Mutational analysis of a minibinder against a Massilia polaris DCL family protein

The site on this DCL family protein from Massilia polaris posed a mixed chemical problem. Nonpolar side chains lay among lysines, arginines and a few acids, and much of the surface was loop, so a binder had to cover hydrophobic patches without stranding charges or backbone polar groups. All structures and binding effects described here were predicted by computation, not measured.

Target sequence: MQNYKIMTRAIELNNGRFWRTFGEVAKHFSDMLSRYSPGDEVTDSKDHEDLCALLSRYDSILDRDRPSKIGCGIKYFTKEHNTDFSWSSTGFWVHRNDGSSCDFSLKKALGPLPEK

Starting binder, 82 residues: SIAEIERIAKETVREVLSPGATGAEMLEEALRRIIERYPVTPYTLAHYAFYVLVFLAEHGAFSFEKGGEEADRAFERVAALL

Predicted complex (target, then binder):
């Protein structure tokens, strides 16, 4: 049986961004989130590209019966308060070409990829 | 399914949360319970472990920035039981 590395495995996104460990990529996106305030649009083009790549990874993890986070296409991202009612948190939200939007988990987007 | 793995991980984290335990200790206990209760392959164990760590971090019980090596060792100990 091969040894599995969950947290010290390298992460590469489809835009060519690379980190040696989960901790490094988690810090990258945590630092990115901290540079915005709730209600802000993500206007930095490098941040936008990184979020697009991350969301593509998130959609590759999903079960076949779950809706795609990308949907009909990414228009822009914002930082928003979580709408889950009983407690306050913030995160990035994707806004799609059809005017719809949803949140997505930065950490869940970094999970193990499905085997093919 | 990933949805089912996520749900099980969340429920198991709630069982093992302890003020006196480290994140790696809680991960190990959670995974030991999961392999006792469910059919698990090395692949699905990795998914369980990942979601356990996500939920531990939400409770402030694990740091992705600092805890990765200890978490990997705990995972490897449980994976060796398969």
């Amino acid at each position: 049986m091969q040894n599995y590395k969950i947290m010290t495995r390298a992460i590469e996104l489809n835009n060519g961004r690379f980190w040696r460990t989960f901790g490094e990529v988690a810090k990258h996106f945590s630092d990115m989130l901290s540079r915005y305030s709730p209600g802000d649009e993500v206007t930095d083009s490098k941040d936008h590209e990184d979020l697009c790549a991350l969301l593509s990874r998130y959609d590759s993890i999903l079960d076949r019966d779950r809706p795609s986070k990308i949907g009909c296409g990414i228009k822009y991202f914002t930082k928003e308060h979580n709408t889950d009612f009983s407690w306050s948190s913030t995160g990035f939200w994707v806004h799609r070409n059809d005017g719809s939007s949803c949140d997505f988990s930065l950490k869940k987007a970094l999970g193990p990829l499905p085997e093919k | 399914s990933i949805a089912e793995i996520e749900r099980i991980a969340k429920e198991t984290v709630r069982e093992v949360l302890s003020p006196g335990a480290t994140g790696a200790e809680m991960l190990e206990e959670a995974l030991r319970r999961i392999i006792e209760r469910y059919p698990v392959t090395p692949y699905t164990l990795a998914h369980y472990a990942f979601y356990v760590l996500v939920f531990l971090a939400e409770h402030g019980a694990f740091s992705f920035e600092k805890g990765g090596e200890e978490a990997d060792r705990a995972f490897e100990r449980v994976a060796a039981l398969l």

In the starting model, binder helix 3 placed Phe50 among target Ile6, Met7, Phe22 and the stretch from Lys107 to Pro112. Binder helix 4 met the target's N-terminal loop through Asp72 and Phe75, while helix 1 reached target Asp63 and Lys108. Each mutant was built on, and compared with, the running best. Mutated positions always belong to the binder, and their contact partners to the target.

Mutant 1 carried E6A, E65H and A71Y, and the modelled interface was about as good as before. Ala6 gave up a salt bridge to target Lys108, and His65 only grazed Lys27, against which Glu65 had rested. Tyr71 settled on Met7, while binder Phe50 and Leu53 lost that residue. Gains and losses may have cancelled, and the starting design remained the running best.

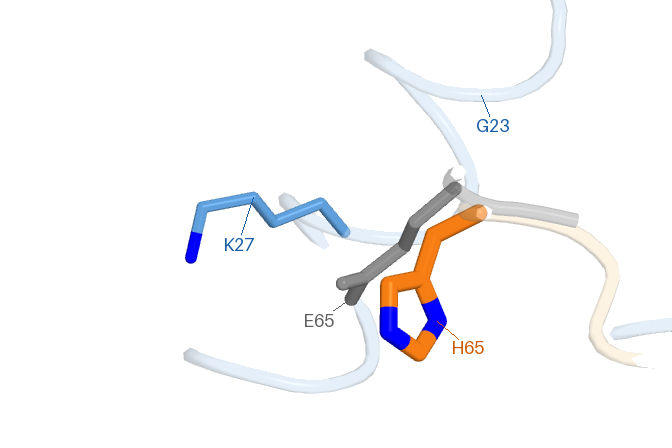
E65H near target Gly23 and Lys27, with the old side chain gray, the new one orange and target residues blue. Throughout, dashed lines are the polar contacts of just the one model drawn; the text follows the consensus of the predictions, so the two can differ.

With H47E, F50T and D72W, the modelled interface deteriorated. No reliable binding arrangement was found, so only the old contacts could be interpreted. His47 had lain on target Pro112, Phe50 had filled the nonpolar patch, and Asp72 had hydrogen-bonded to the backbone of Ile6, Met7 and Thr8. A small threonine and a bulky indole were probably poor substitutes for the latter two.

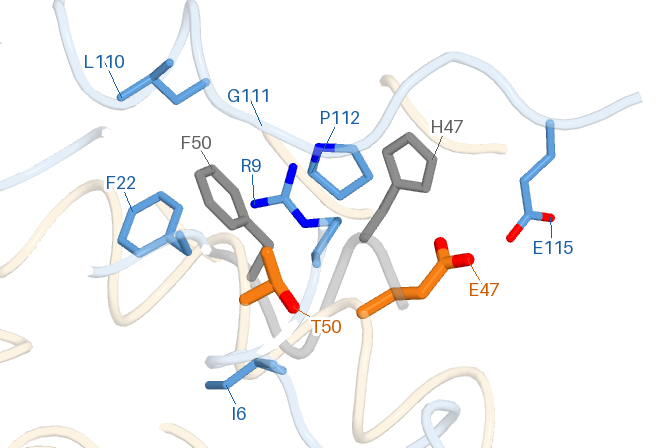
F50T and H47E with target Ile6, Phe22, Pro112 and nearby residues.

The combination P42Y, Y43R and F64Q also made the modelled interface deteriorate, leaving the binder's placement uncertain. Pro42 had touched target Met1 and Tyr4, Tyr43 had lain along Pro114 and Glu115, and Phe64 had covered Met7, Phe22 and Lys107. Polar glutamine may have suited that largely hydrophobic spot poorly.

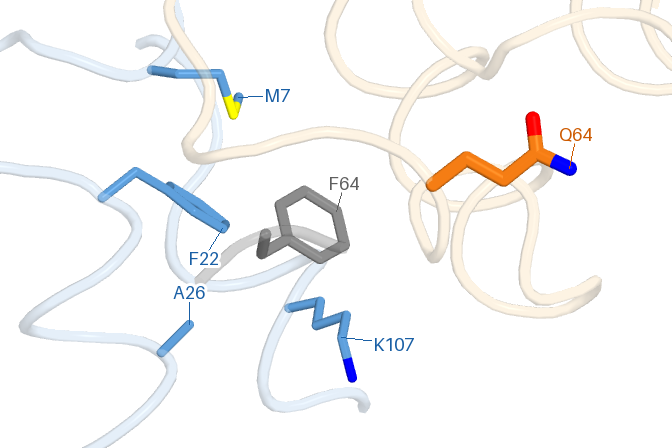
F64Q, overlaid on the earlier design's pose, with target Met7, Phe22, Ala26 and Lys107.

Mutant 4 introduced I2N, A49V and D72T; the modelled interface deteriorated and no dependable pose emerged. Ile2 had contacted target Asp63, and Ala49 had just reached Ile6. Threonine, shorter than aspartate and uncharged, probably could not reproduce the hydrogen bonds of Asp72.

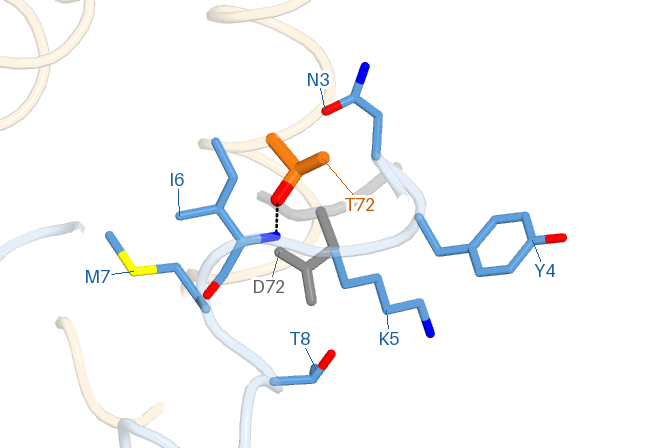
D72T beside the target loop from Asn3 to Thr8.

I2V, A46Y and A71I came next, and the modelled interface improved greatly. On helix 3, Ala46 had only brushed target Ile6 and Pro112. Tyr46 packed against both, as well as Tyr4 and Lys5, and hydrogen-bonded to Arg9 and the Lys5 backbone. Ile71 firmed up a marginal contact with Met7, and Val2 added Ile61 while keeping its backbone hydrogen bond to Asp63. A ring with a polar tip, filling space between two target loops, seemed the likeliest contributor, although it was not tested alone. All three mutations were carried forward in the new running best.

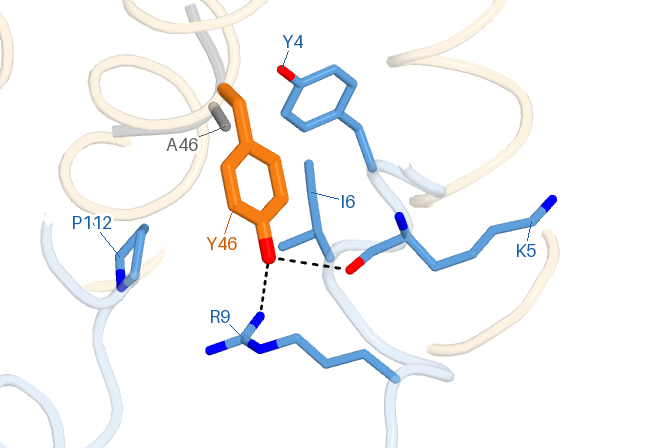
A46Y among target Tyr4, Lys5, Ile6, Arg9 and Pro112.

After A57S, D72H and E76F, the modelled interface deteriorated sharply, and the binder had no trustworthy position. Ala57 had been marginal to target Lys107, but Asp72 had held the N-terminal loop and Glu76 had formed a salt bridge with Lys5. Removing both acids from helix 4 plausibly left that basic loop without suitable partners.

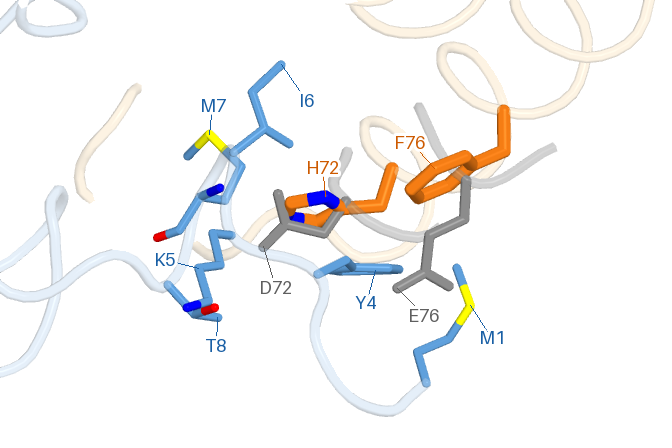
D72H and E76F with target Met1 and the loop from Tyr4 to Thr8.

Mutant 7 combined E6A, Y46L and D72N, and the modelled interface deteriorated greatly, with no settled pose. Loss of the Glu6 salt bridge had been tolerated in mutant 1, which pointed toward the other two mutations. Leucine could not make the hydrogen bonds of Tyr46 to target Lys5 and Arg9, and asparagine kept the shape of Asp72 but lacked its charge and one acceptor oxygen.

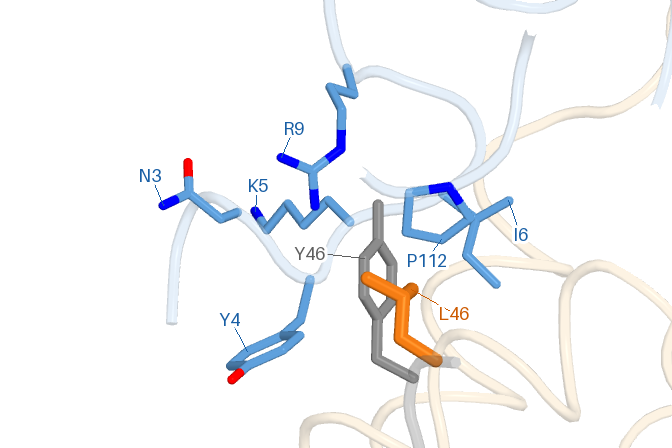
Y46L with target Lys5, Ile6, Arg9, Pro112 and nearby residues.

Y51M, F64V and G67A caused a large deterioration of the modelled interface and left the docking unresolved. Tyr51 had packed against target Lys108, Phe64 against Met7, Phe22 and Lys107, and Gly67 had sat close to Met7. Losing aromatic surface or the flexibility of a loop glycine could have mattered, but the effects could not be separated.

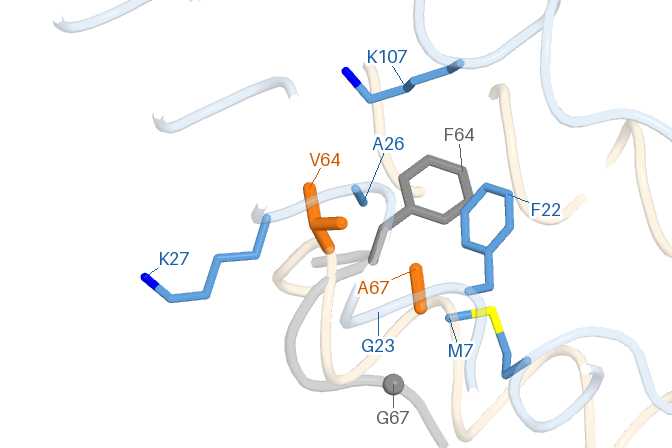
F64V and G67A, overlaid on the earlier design's pose, near target Met7, Phe22 and Lys107.

With Y43K, F50W and F75R, the modelled interface deteriorated severely and yielded no credible pose. Tyr43 had hydrogen-bonded to the backbone of target Glu115, and Phe75 had covered Tyr4 and Ile6. Both rings gave way to positive charges on an already basic site, while tryptophan may have been too large for the space between Phe22 and Pro112.

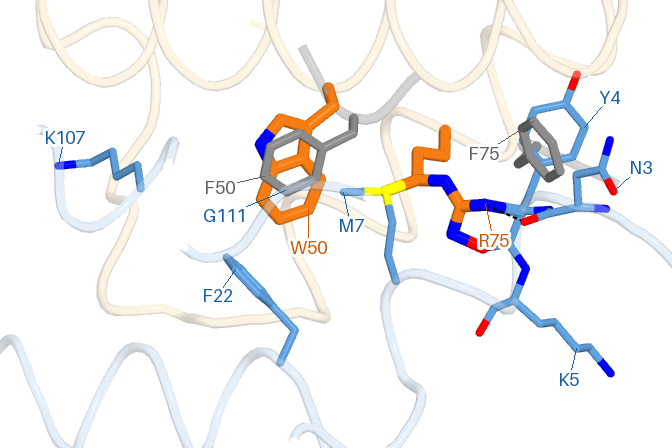
F50W and F75R with target Tyr4, Phe22, Lys107 and nearby residues.

Mutant 10 contained S1E, V2I and H47A, and the modelled interface deteriorated. Glu1 brought a negative charge close to target Asp63 and Asp65, probably causing repulsion that Ser1 had avoided. Ala47 retained little of the histidine's contact with Pro112. Ile2 still reached Ile61 and kept its backbone hydrogen bond, but binder Tyr43 lost its bond to Glu115.

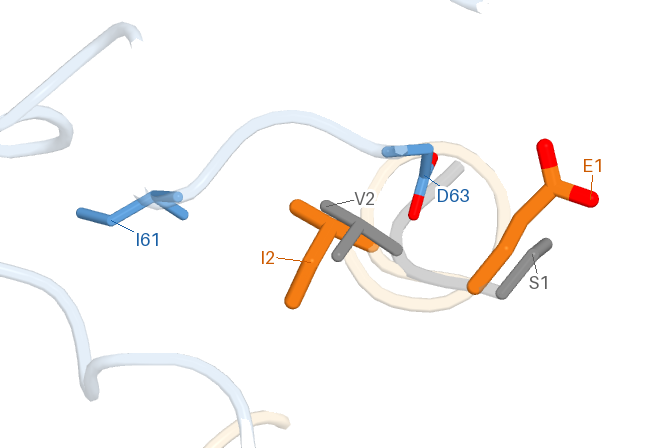
V2I and S1E beside target Ile61 and Asp63.

Y43R, H47Y and G67E made the modelled interface deteriorate markedly. Arg43 traded a backbone hydrogen bond for a salt bridge with target Glu115, and Tyr47 kept Pro112 while bonding to the Leu113 backbone. Glu67, like the glycine, hardly reached Met7. Binder Val2 lost its packing on Ile61 and Asp72 its packing on Ile6, but these shifts did not readily explain so large a decline.

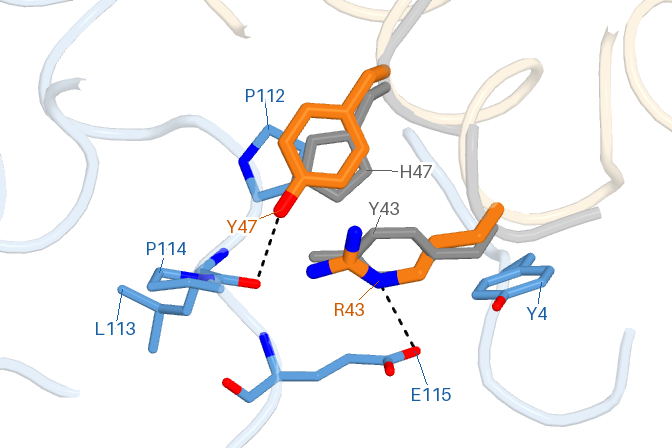
Y43R and H47Y with target Tyr4 and the stretch from Pro112 to Glu115.

For V2I, G68E and I71A, the modelled interface again deteriorated greatly. Two mutations restored starting residues: Ile2 lost target Ile61, and Ala71 drew back from Met7. Glu68 gained contact with Met7 and a hydrogen bond to the Gly23 backbone, while binder Glu65 left Lys27. Reduced nonpolar packing, or strain from replacing a loop glycine, may have outweighed the new bond.

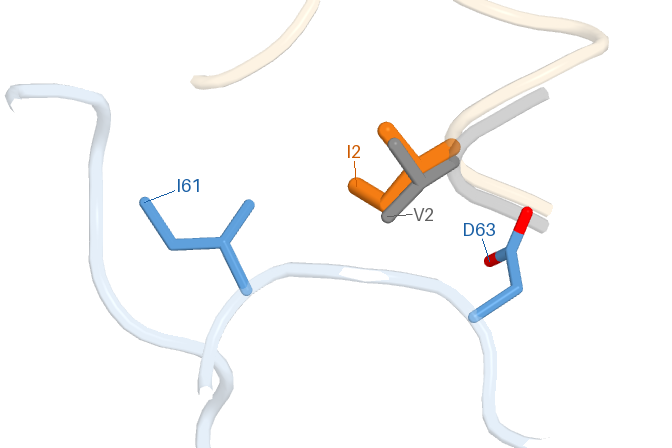
V2I beside target Ile61 and Asp63.

Mutant 13 carried H47I, L53Y and F55W, and the modelled interface deteriorated steeply. Ile47 preserved contact with target Pro112, Tyr53 extended beyond Ile6 to Met7 and Phe22, and Trp55 reached Trp87. Binder Glu58 gained a salt bridge to Lys107. However, binder Val2 lost its packing on Ile61 and Asp63, and Val54 left Lys108, suggesting that the larger rings disturbed the fit elsewhere.

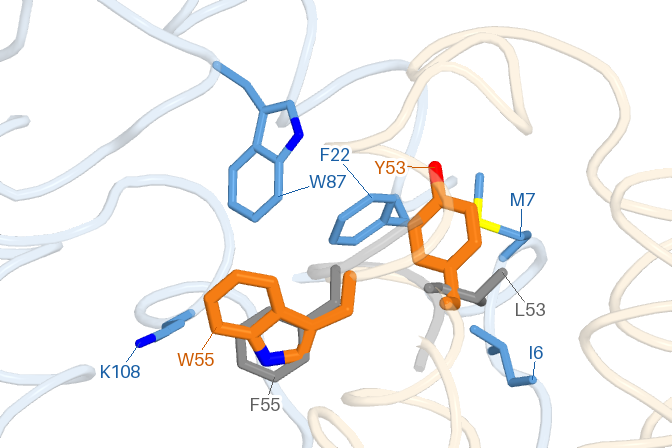
L53Y and F55W with target Ile6, Met7, Phe22, Trp87 and Lys108.

F50L, A57Y and F62M led to a large deterioration of the modelled interface, with no well-defined complex. Leucine kept the hydrophobicity of Phe50 but not the flat ring that had spanned target Phe22 and Leu110 to Pro112. The mutant also removed the ring of Phe62 from Met7 and added bulk near Lys107, so the cause remained ambiguous.

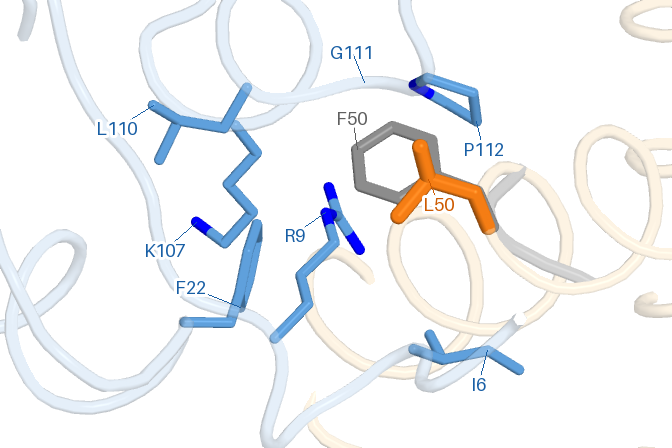
F50L, overlaid on the earlier design's pose, with target Phe22, Leu110, Pro112 and nearby residues.

When Y46W, F50N and F64M were combined, the modelled interface deteriorated heavily and the pose became unreliable. Tryptophan lacked the hydroxyl of Tyr46, asparagine put a polar amide into the nonpolar patch, and methionine replaced the ring on target Met7 and Phe22. Changing the neighbouring aromatics at 46 and 50 together probably disrupted the centre of the interface.

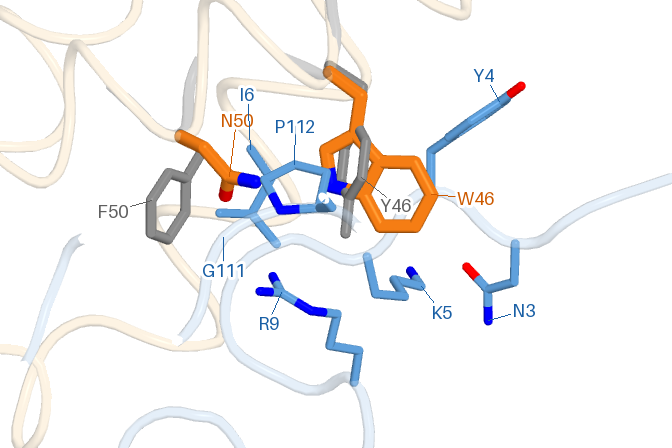
Y46W and F50N with target Ile6, Arg9, Pro112 and nearby residues.

Mutant 16 introduced V2T, E6Q and D72Y, and the modelled interface deteriorated greatly, again without a convincing placement. Thr2 added polarity where valine had met target Ile61, and Gln6 removed the charge paired with Lys108. Tyrosine was unlikely to fit where the compact Asp72 carboxylate had bonded to the loop backbone.

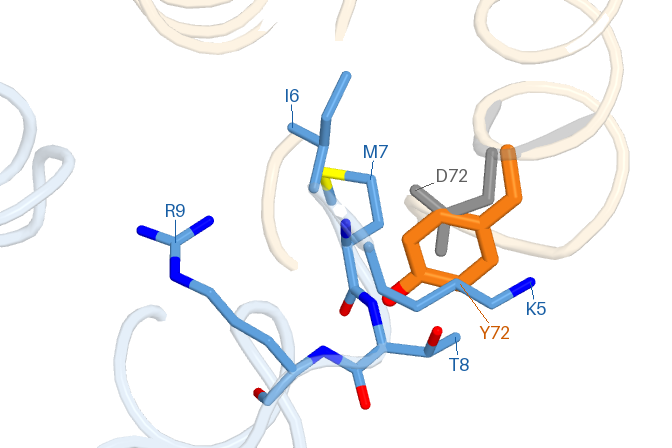
D72Y beside the target loop from Lys5 to Arg9.

With E4R, A57D and F64V, the modelled interface improved. Ala57 had scarcely reached target Lys107, whereas Asp57 packed against it and formed a salt bridge. Val64 released Met7 but kept Phe22 and Lys107, and position 4 made no lasting contact before or after. The new charge pair was the most plausible source of the gain, though it was not isolated. F64V had also appeared in mutant 8, so it was evidently tolerable in some settings. This mutant became the running best, with all three mutations retained.

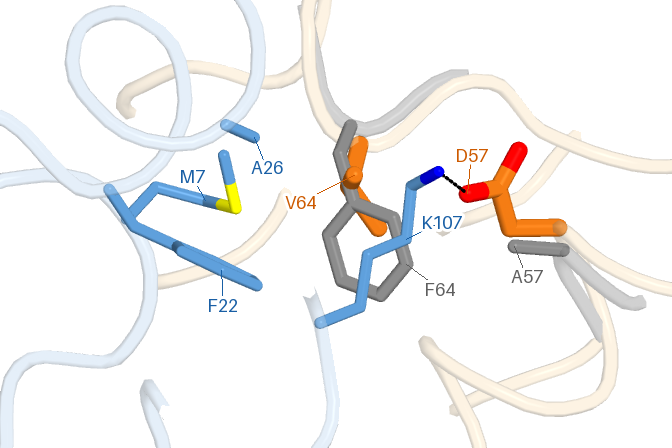
F64V and A57D with target Met7, Phe22, Ala26 and Lys107.

A3K, L53Y and D72W made the modelled interface deteriorate sharply, and no secure pose was obtained. Ala3 had bonded to target Asp63 through its backbone, and Leu53 had rested on Ile6. Both aromatic replacements had appeared in earlier unfavourable mutants, and tryptophan probably could not sustain the hydrogen bonds of Asp72.

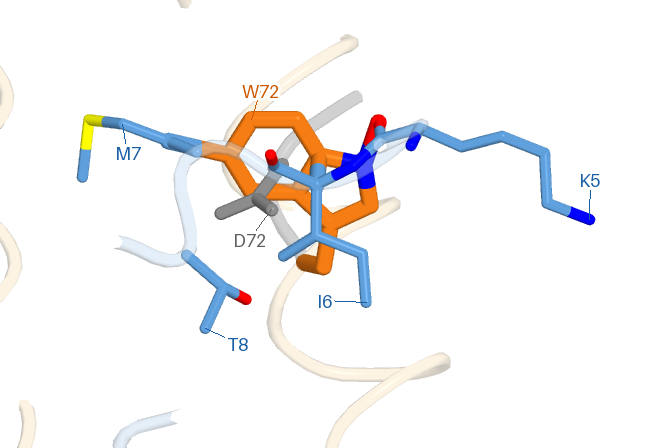
D72W with target Lys5, Ile6, Met7 and Thr8.

Mutant 19 combined V2R, G67I and D72Y, and the modelled interface deteriorated greatly. Arg2 gained hydrogen bonds to the backbone of target Ile61 and Pro112, and Ile67 reached Phe22. Tyr72 lay against Met7 and Thr8 but made none of the aspartate's hydrogen bonds, and binder Tyr46 detached from Tyr4 and Lys5. The added contacts apparently could not offset a loosened hold on the N-terminal loop.

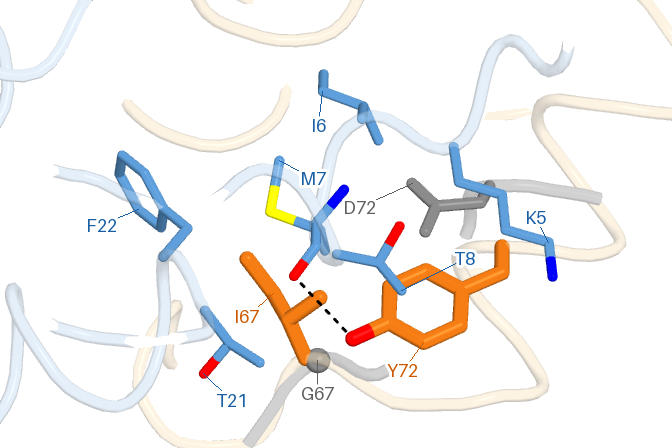
D72Y and G67I with the target loop from Lys5 to Thr8, plus Thr21 and Phe22.

The best design overall was mutant 17, which carried I2V, E4R, A46Y, A57D, F64V and A71I. Its modelled interface was confidently predicted and greatly improved over the start.

Final binder: SVARIERIAKETVREVLSPGATGAEMLEEALRRIIERYPVTPYTLYHYAFYVLVFLDEHGAFSVEKGGEEIDRAFERVAALL

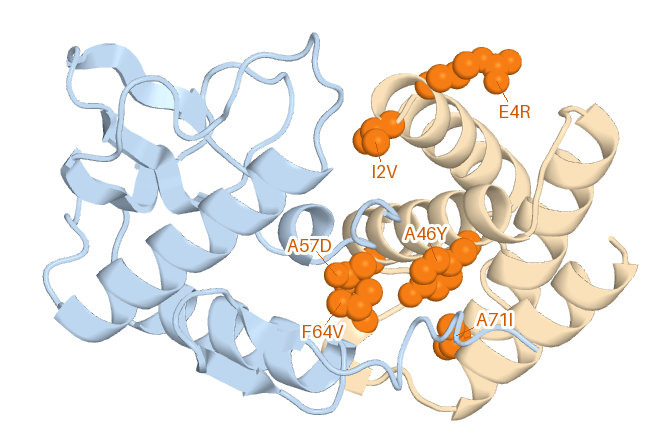
The final complex, with the target pale blue, the binder pale orange and side chains that differ from the start as orange spheres.

The predictions favoured a binder that held the target's N-terminal loop with both hydrogen bonds and close packing. This meant aspartate at binder position 72 facing the Ile6 to Thr8 backbone, tyrosine at 46 bridging Lys5, Ile6, Arg9 and Pro112, and nonpolar Ile71 and Phe75 covering Met7, Tyr4 and Ile6. Phenylalanine was favoured at 50, against target Phe22 and Leu110 to Pro112. Around this core, binder acids at 57, 76 and 6 paired with target Lys107, Lys5 and Lys108, although the last pair appeared dispensable in the starting design. Valines at 2 and 64 fitted the edges.

Because mutations always came in groups, these assignments remained inferences. Every mutant that replaced binder Asp72, Phe50 or Tyr46 fared worse, even with similar side chains. The predictions also argued against an acid near target Asp63, extra bulk at binder positions 53 and 55, and replacing binder Gly67 or Gly68. New contacts that came at the expense of the existing fit were not favoured.